Engineer: The target is the large ribosomal RNA subunit accumulation protein YceD from Sulfuricystis.

Target sequence: MRQIAGIAIDSLAFAREGRHLVGQLAVNALPRLADLLANDAGVLACDVSGGRNEAGKLYLRLKVTGELHLICSRCLEAMPLPLAIDSQVLLVPPGAPWPDEALEDDSADAVEALGEQLVAELVEDELLLALPVAPRHDACGLPGGERNESARSPFAVLAKLK

Starting binder: TMRRRYRRFKQQLRENKEELKEKLEEIEEDEDADSREKRRLIEKAKSLYSRADRRLKKIEAIYERRRPSSEEERREEERRK

Computed backbone of the complex, before any changes:
């Protein structure tokens, strides 16, 4: 698996050519996440692709999967957070008008297209926006406490789909 | 919109900070807890409190790169004065 830390892309060319980048990104290469993390161990799988949407606008699609170690807001101990992010950003060419907020039709954020876009920085941005504000263990309270919700975890549902 | 997502995120961070403040009070008032464990938890809660402020600054920077400040947002900031 390819190492993504330090890889830069020309965003417009990448999207125009329908390019695809698949690789790994070490959590310790994402310094802007440090304030959310209990530790920086591990790697994330990243899949970055470019394309045009139905309106002909260039976009990047980012799929990030793996596990982070956050600090539980309830018990204050380290907790694993499995993650699966699938987001799009619309590319705004330099000098082009930004899309009107009232007319955004696909819910993707607009970002300025960079000729040298560090992929790790884009992943950091999406993670900072997506991670929960107050993460909690499903089972970090006393057994049978007010929050006995482990069976309702989204990942418990996924485990049933074997 | 990005502006609504940003405001919702700020509100959630403020609520999290209030919950951490309440947690600190509960930890300090728990006479049954071990003193070393209390000090450890207090330090962690205080650290999370300050980390929330730094996270908000990082999110604000992302928002500004993706949605340059609008005239409406500038007017709201002026009203707070």
């Amino acid at each position: 698996m390819r190492q993504i830390a330090g890889i830069a892309i020309d965003s417009l060319a990448f999207a125009r050519e329908g390019r695809h980048l698949v690789g790994q990104l070490a959590v310790n290469a994402l310094p802007r996440l440090a304030d959310l993390l209990a530790n920086d161990a591990g790697v994330l799988a990243c899949d970055v692709s470019g394309g045009r949407n139905e309106a002909g606008k260039l976009y990047l699609r980012l799929k990030v999967t793996g596990e982070l170690h956050l600090i539980c807001s309830r018990c204050l101990e380290a907790m694993p957070l499995p993650l699966a992010i699938d987001s799009q950003v619309l590319l705004v060419p330099p000098g082009a008008p930004w899309p009107d907020e009232a007319l955004e039709d696909d819910s993707a954020d607009a970002v300025e297209a960079l000729g040298e876009q560090l992929v790790a920085e884009l992943v950091e941005d999406e993670l900072l926006l997506a991670l929960p504000v107050a993460p909690r263990h499903d089972a970090c309270g006393l057994p049978g406490g007010e929050r006995n919700e482990s069976a309702r975890s989204p990942f418990a549902v996924l485990a049933k789909l074997k | 919109t990005m502006r609504r997502r940003y405001r919702r995120f700020k509100q959630q961070l403020r609520e999290n900070k209030e919950e951490l403040k309440e947690k600190l009070e509960e930890i300090e008032e728990d006479e049954d807890a071990d003193s070393r464990e209390k000090r450890r938890l207090i330090e962690k809660a205080k650290s999370l409190y300050s980390r929330a402020d730094r996270r908000l600054k990082k999110i604000e920077a992302i928002y500004e790169r993706r949605r340059p400040s609008s005239e409406e947002e500038r007017r709201e900031e002026e009203r707070r004065k």

Analyst: All structures and binding effects here are computed predictions, not experimental measurements.

Engineer: What happens with R3Q in the binder's first helix and R66F in its second?

Analyst: Predicted binding is weaker. Q3 loses the salt bridge to target E101. F66 lies against target V89, D109 and V111 but cannot pair with D109 and E126 as arginine does. The pose shifts, and either replacement could be responsible.

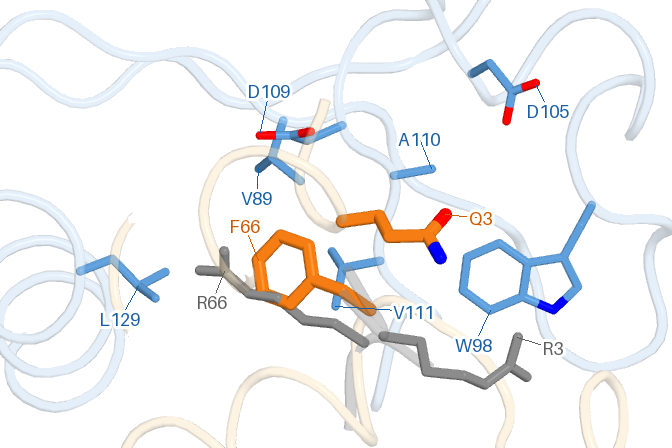
R66F and R3Q near target D109 and V111, with old side chains gray, new ones orange and target residues blue. The close-ups each come from a single predicted structure, whose polar contacts are dashed; the discussion ignores those that don't recur across predictions.

Engineer: How about K46Q with R51K, both in the second helix?

Analyst: Predicted affinity is about the same. Position 46 has no lasting contact either way. In a shifted pose, K51 still meets target D35 but loses I71 and the hydrogen bonds to the D35 and L37 backbone, so those seem dispensable.

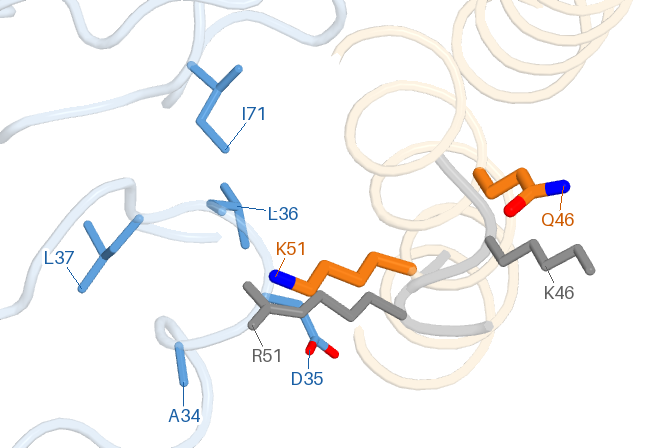
R51K and K46Q, with target D35, L37 and I71.

Engineer: And R66L with R67N, where that helix ends?

Analyst: Predicted binding is much weaker. L66 keeps only target V111, N67 gives up a salt bridge to target E104, and the binder moves. Losing both positive charges beside this acidic surface may be the cost.

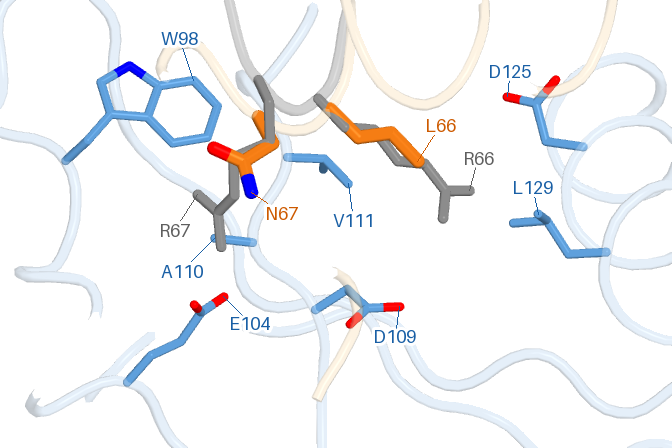
R66L and R67N, with target E104, D109 and V111.

Engineer: What does reversing a charge with R65E do?

Analyst: It is predicted to weaken binding. Binder R65 sits near the like-charged target R32 but pairs with D125, whereas E65 only grazes W98. That pairing apparently outweighs the repulsion.

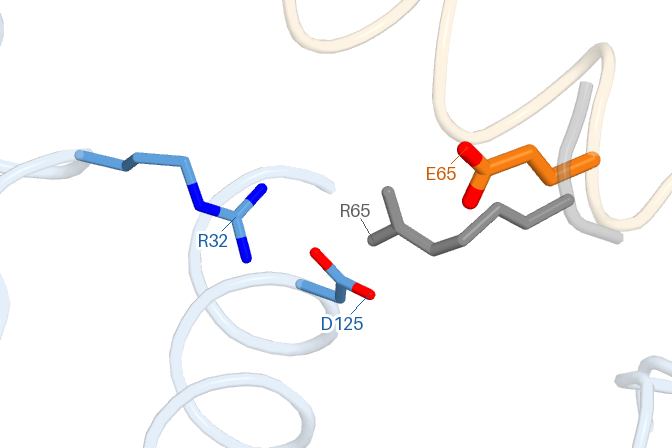
R65E, with target R32 and D125.

Engineer: What about K23M in the first helix?

Analyst: Predicted affinity increases, so this candidate becomes the working design. The lysine has no stable contact, while methionine rests against target L76, probably burying nonpolar surface. Binder E19 also gains a salt bridge to target R136.

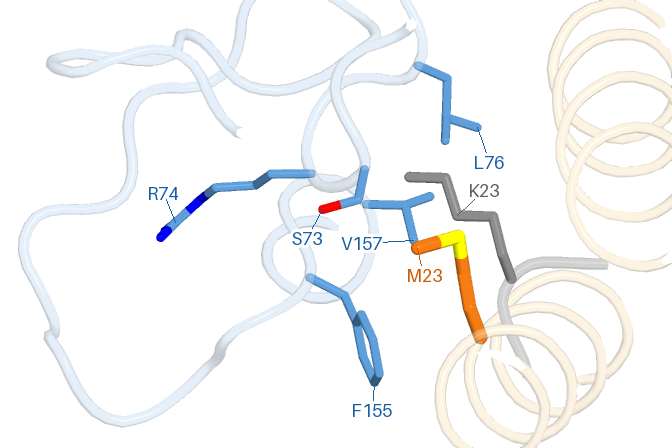
K23M, with target L76 and F155.

Engineer: Does M2Q, at the start of that helix, matter?

Analyst: Predicted binding is essentially unchanged, so M2 stays. Glutamine keeps the contact with target D109 and adds a backbone hydrogen bond to E104, but the binder's E19 bridge disappears, perhaps offsetting that gain.

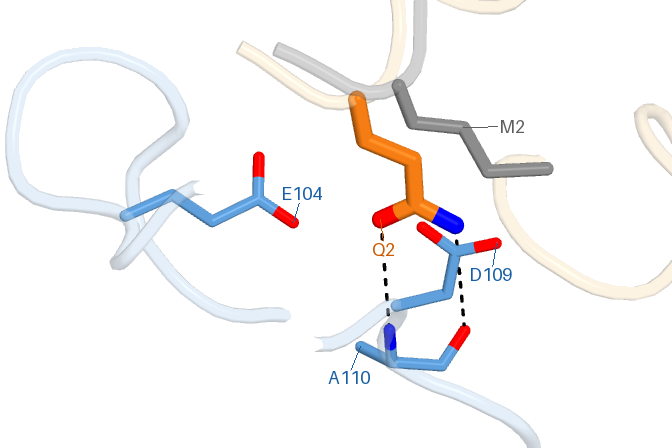
M2Q, with target E104 and D109.

Engineer: How does L41Q with R66A fare, in the second helix?

Analyst: Predicted affinity holds level, and neither is kept. Q41 retains target P143 and adds G144. A66 loses the bridges to target D109 and E126, but the pose shifts and binder R5 pairs with E126. R66 therefore looks replaceable in some settings.

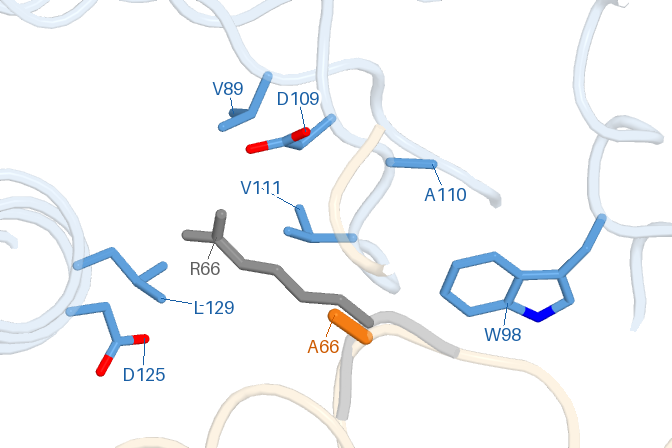
R66A, with target D109, A110 and V111.

Engineer: And M2Y with A45V, in opposite helices?

Analyst: Together they are expected to reduce affinity. Y2 adds target A108 to its D109 contact, while V45 loses alanine's faint touch on target L76. The binder's E19 bridge also goes, but these contacts don't clearly explain the decline.

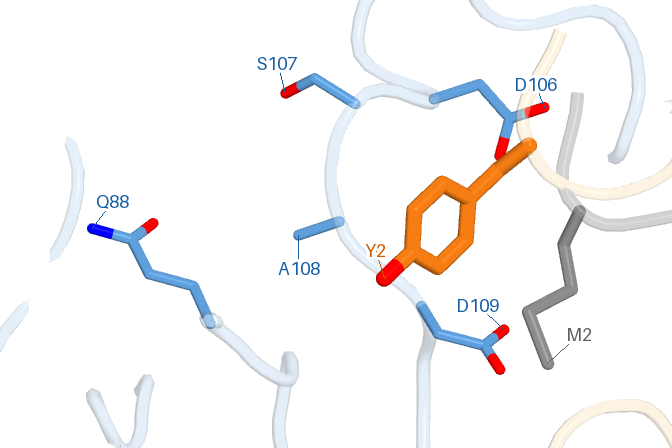
M2Y, with target A108 and D109 and the old binder overlaid on the new pose.

Engineer: What comes of L41A with the loop replacement R67Q?

Analyst: Predicted affinity is lower. The small A41 no longer reaches target P143. In the working design, R67 pairs with target E101 and hydrogen-bonds to the P99 backbone, and glutamine does neither. Either loss could matter.

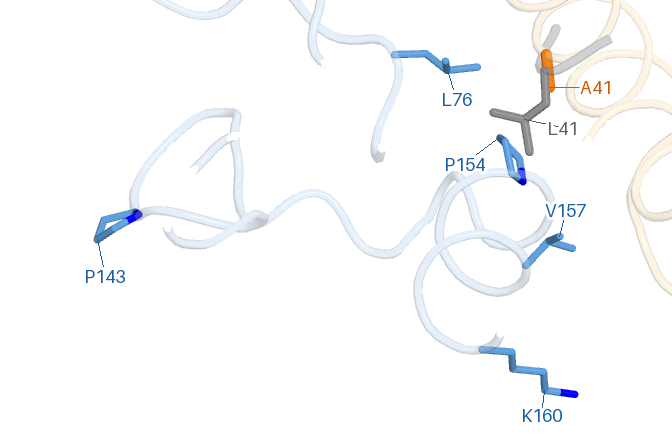
L41A, with target L76, P143 and P154.

Engineer: Suppose L41Q comes with I62H, in the second helix?

Analyst: Predicted affinity decreases sharply. Q41 only skims target P143 and G144. I62 nestles against target D125, L128 and L129, while histidine hydrogen-bonds to D125 but leaves both leucines as the pose shifts. L41Q is tolerated alongside R66A, so I62H is the likelier cause.

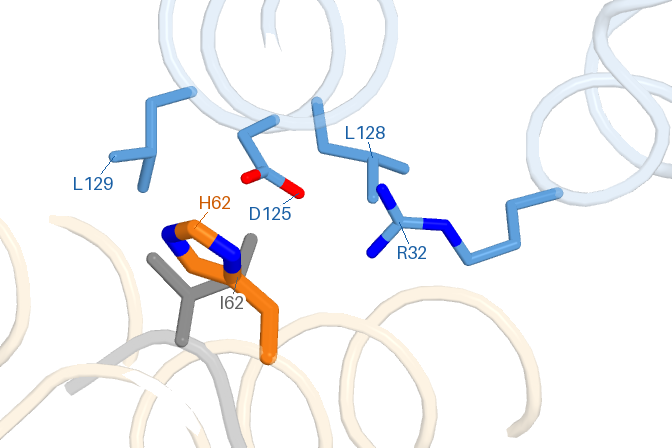
I62H, with target D125, L128 and L129.

Engineer: What about I62M, with I27F in the first helix?

Analyst: Predicted binding is far weaker. F27 trades a slight touch on target V157 for contact with L158. M62 keeps target D125 and L129 but loses L128, and the pose moves. Branched isoleucine may fit this patch especially well, though neither candidate changes position 62 alone.

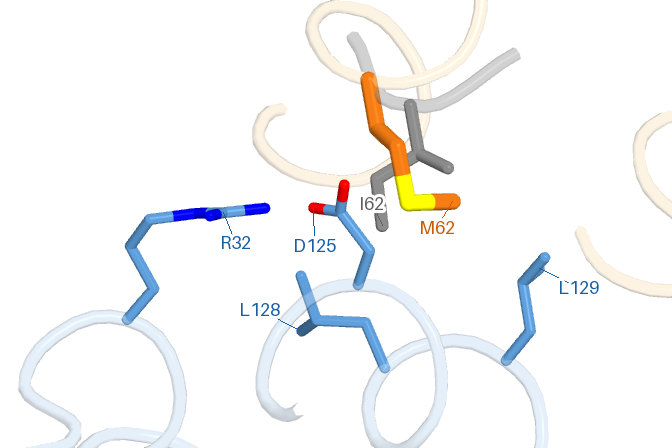
I62M, with target D125, L128 and L129.

Engineer: And R5Q in the first helix with R54S in the second?

Analyst: The pair is predicted to weaken binding greatly. Q5 loses the salt bridge to target D109, and S54 offers target D35 only a hydrogen bond in place of a bridge. Both acids probably prefer a charged partner, but the effects can't be separated.

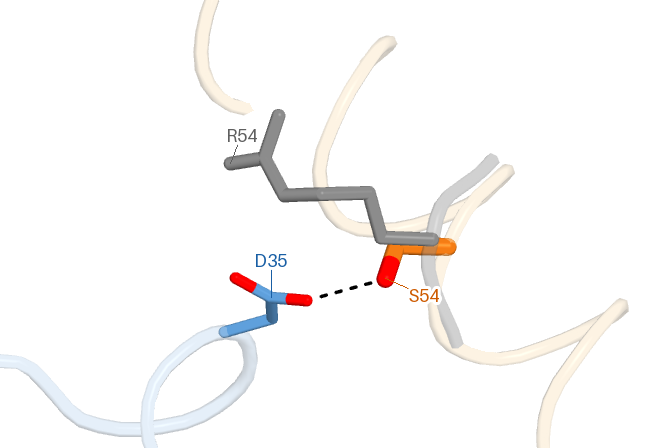
R54S, with target D35.

Engineer: How does M2Y do with R55F, midway along the second helix?

Analyst: Predicted affinity decreases. Y2 gains target S107 and A108. F55 lies against target L36 and L131, but its ring cannot donate arginine's hydrogen bonds to the L128, L131 and P132 backbone. That may hurt, although the pose shifts and M2Y could also contribute.

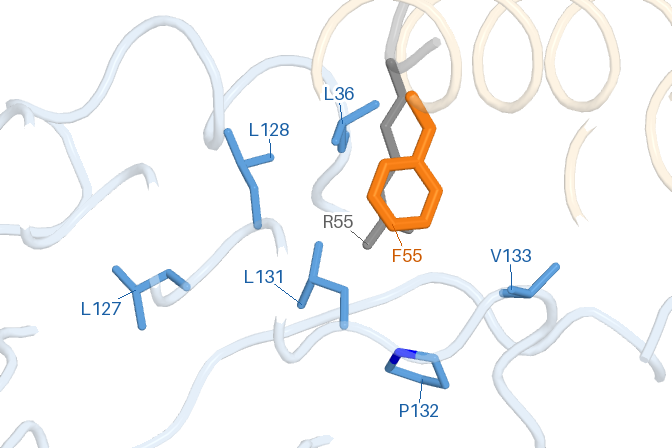
R55F, with target L36, L128, L131 and P132.

Engineer: What about D32S, in the loop between those helices?

Analyst: Predicted binding is about the same, so D32 remains. Neither side chain holds a contact with the target.

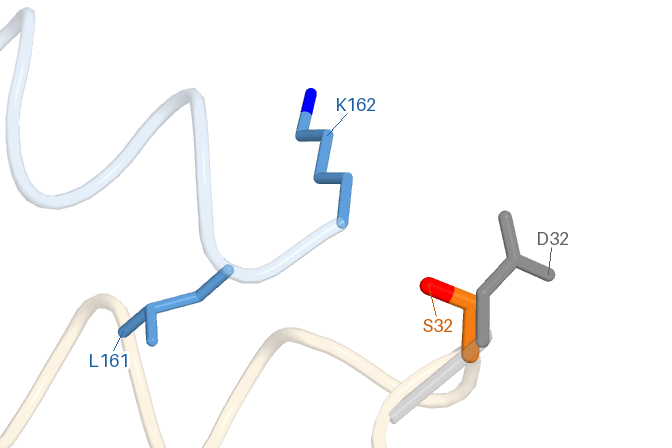
D32S, with target L161 and K162.

Engineer: And its neighbor, A33L?

Analyst: No real change in affinity is predicted, so it is set aside. Like alanine, the larger leucine finds no lasting partner on the target.

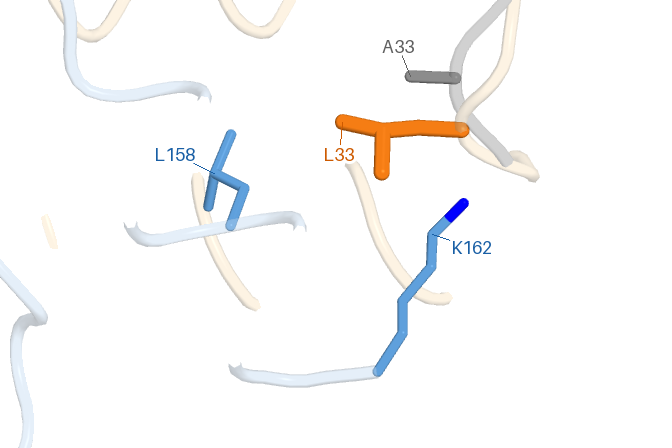
A33L, with target L158 and K162.

Engineer: What if A33L is combined with L13I in the first helix?

Analyst: Predicted binding is stronger, and both enter the working design. I13 sits on target V133 as leucine does, while L33 now meets target F155 and A156. Binder N16 gains target A134, and binder Y63 gains L129. Since A33L alone is neutral, L13I or the combination seems responsible, perhaps by bringing nonpolar surfaces together.

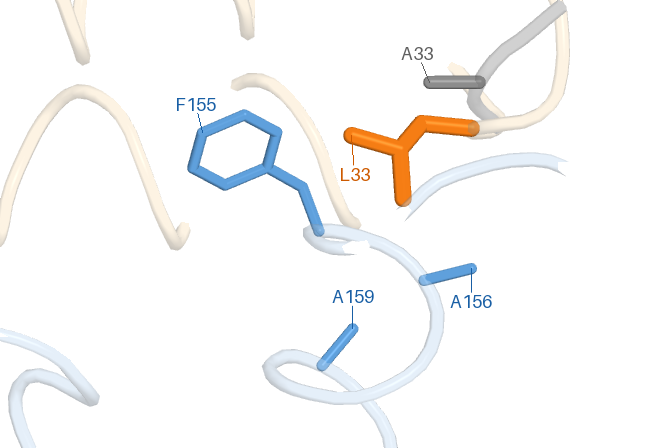
A33L, with target F155, A156 and A159.

Engineer: What does I27Y do in the first helix?

Analyst: Predicted affinity stays roughly level, so I27 is retained. Isoleucine lies on target F155, whereas tyrosine merely brushes R74 and L76. A new hydrogen bond from binder K44 to the target's L76 backbone may compensate.

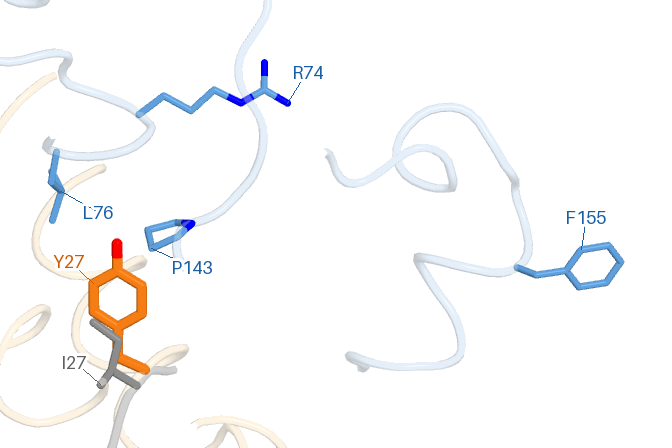
I27Y, with target R74, L76 and F155.

Engineer: Which design comes out best?

Analyst: The one carrying L13I, K23M and A33L. Its predicted binding is stronger than the starting binder's, and its interface is modelled with confidence.

Final binder: TMRRRYRRFKQQIRENKEELKEMLEEIEEDEDLDSREKRRLIEKAKSLYSRADRRLKKIEAIYERRRPSSEEERREEERRK

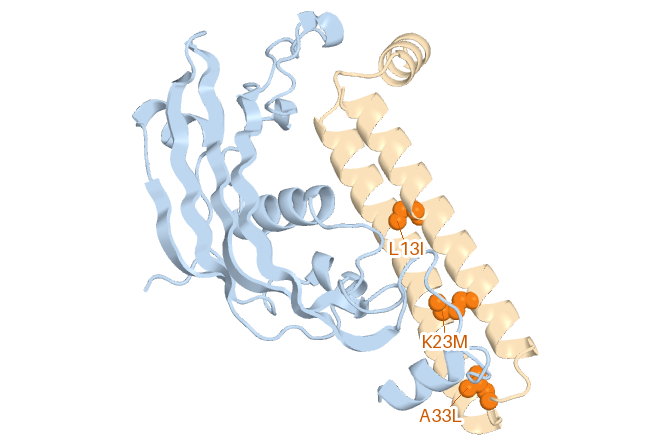
The final complex, with the target pale blue, the binder pale orange and the changed side chains as orange spheres.

Engineer: So what does this target want from a binder?

Analyst: The predictions favor nonpolar side chains on its hydrophobic patches: binder F9 and I13 at target V133, M23 at L76 and F155, I27 and L33 at F155, and I59 and I62 at L128 and L129.

Around those patches, they favor positive charges facing the target's acids: binder R5 at D109, R54 and K58 at D35, R65 at D125, and R40 and K44 at E77. Binder R55 supplies hydrogen bonds to the target backbone, while positions 32, 46 and 51 tolerate the replacements tried.

They argue against glutamate at binder position 65. Less certainly, because the evidence comes from paired replacements, they disfavor histidine or methionine at 62, aromatic rings at 2 or 55, and removing the arginines at 5 and 54, or at 66 and 67, together.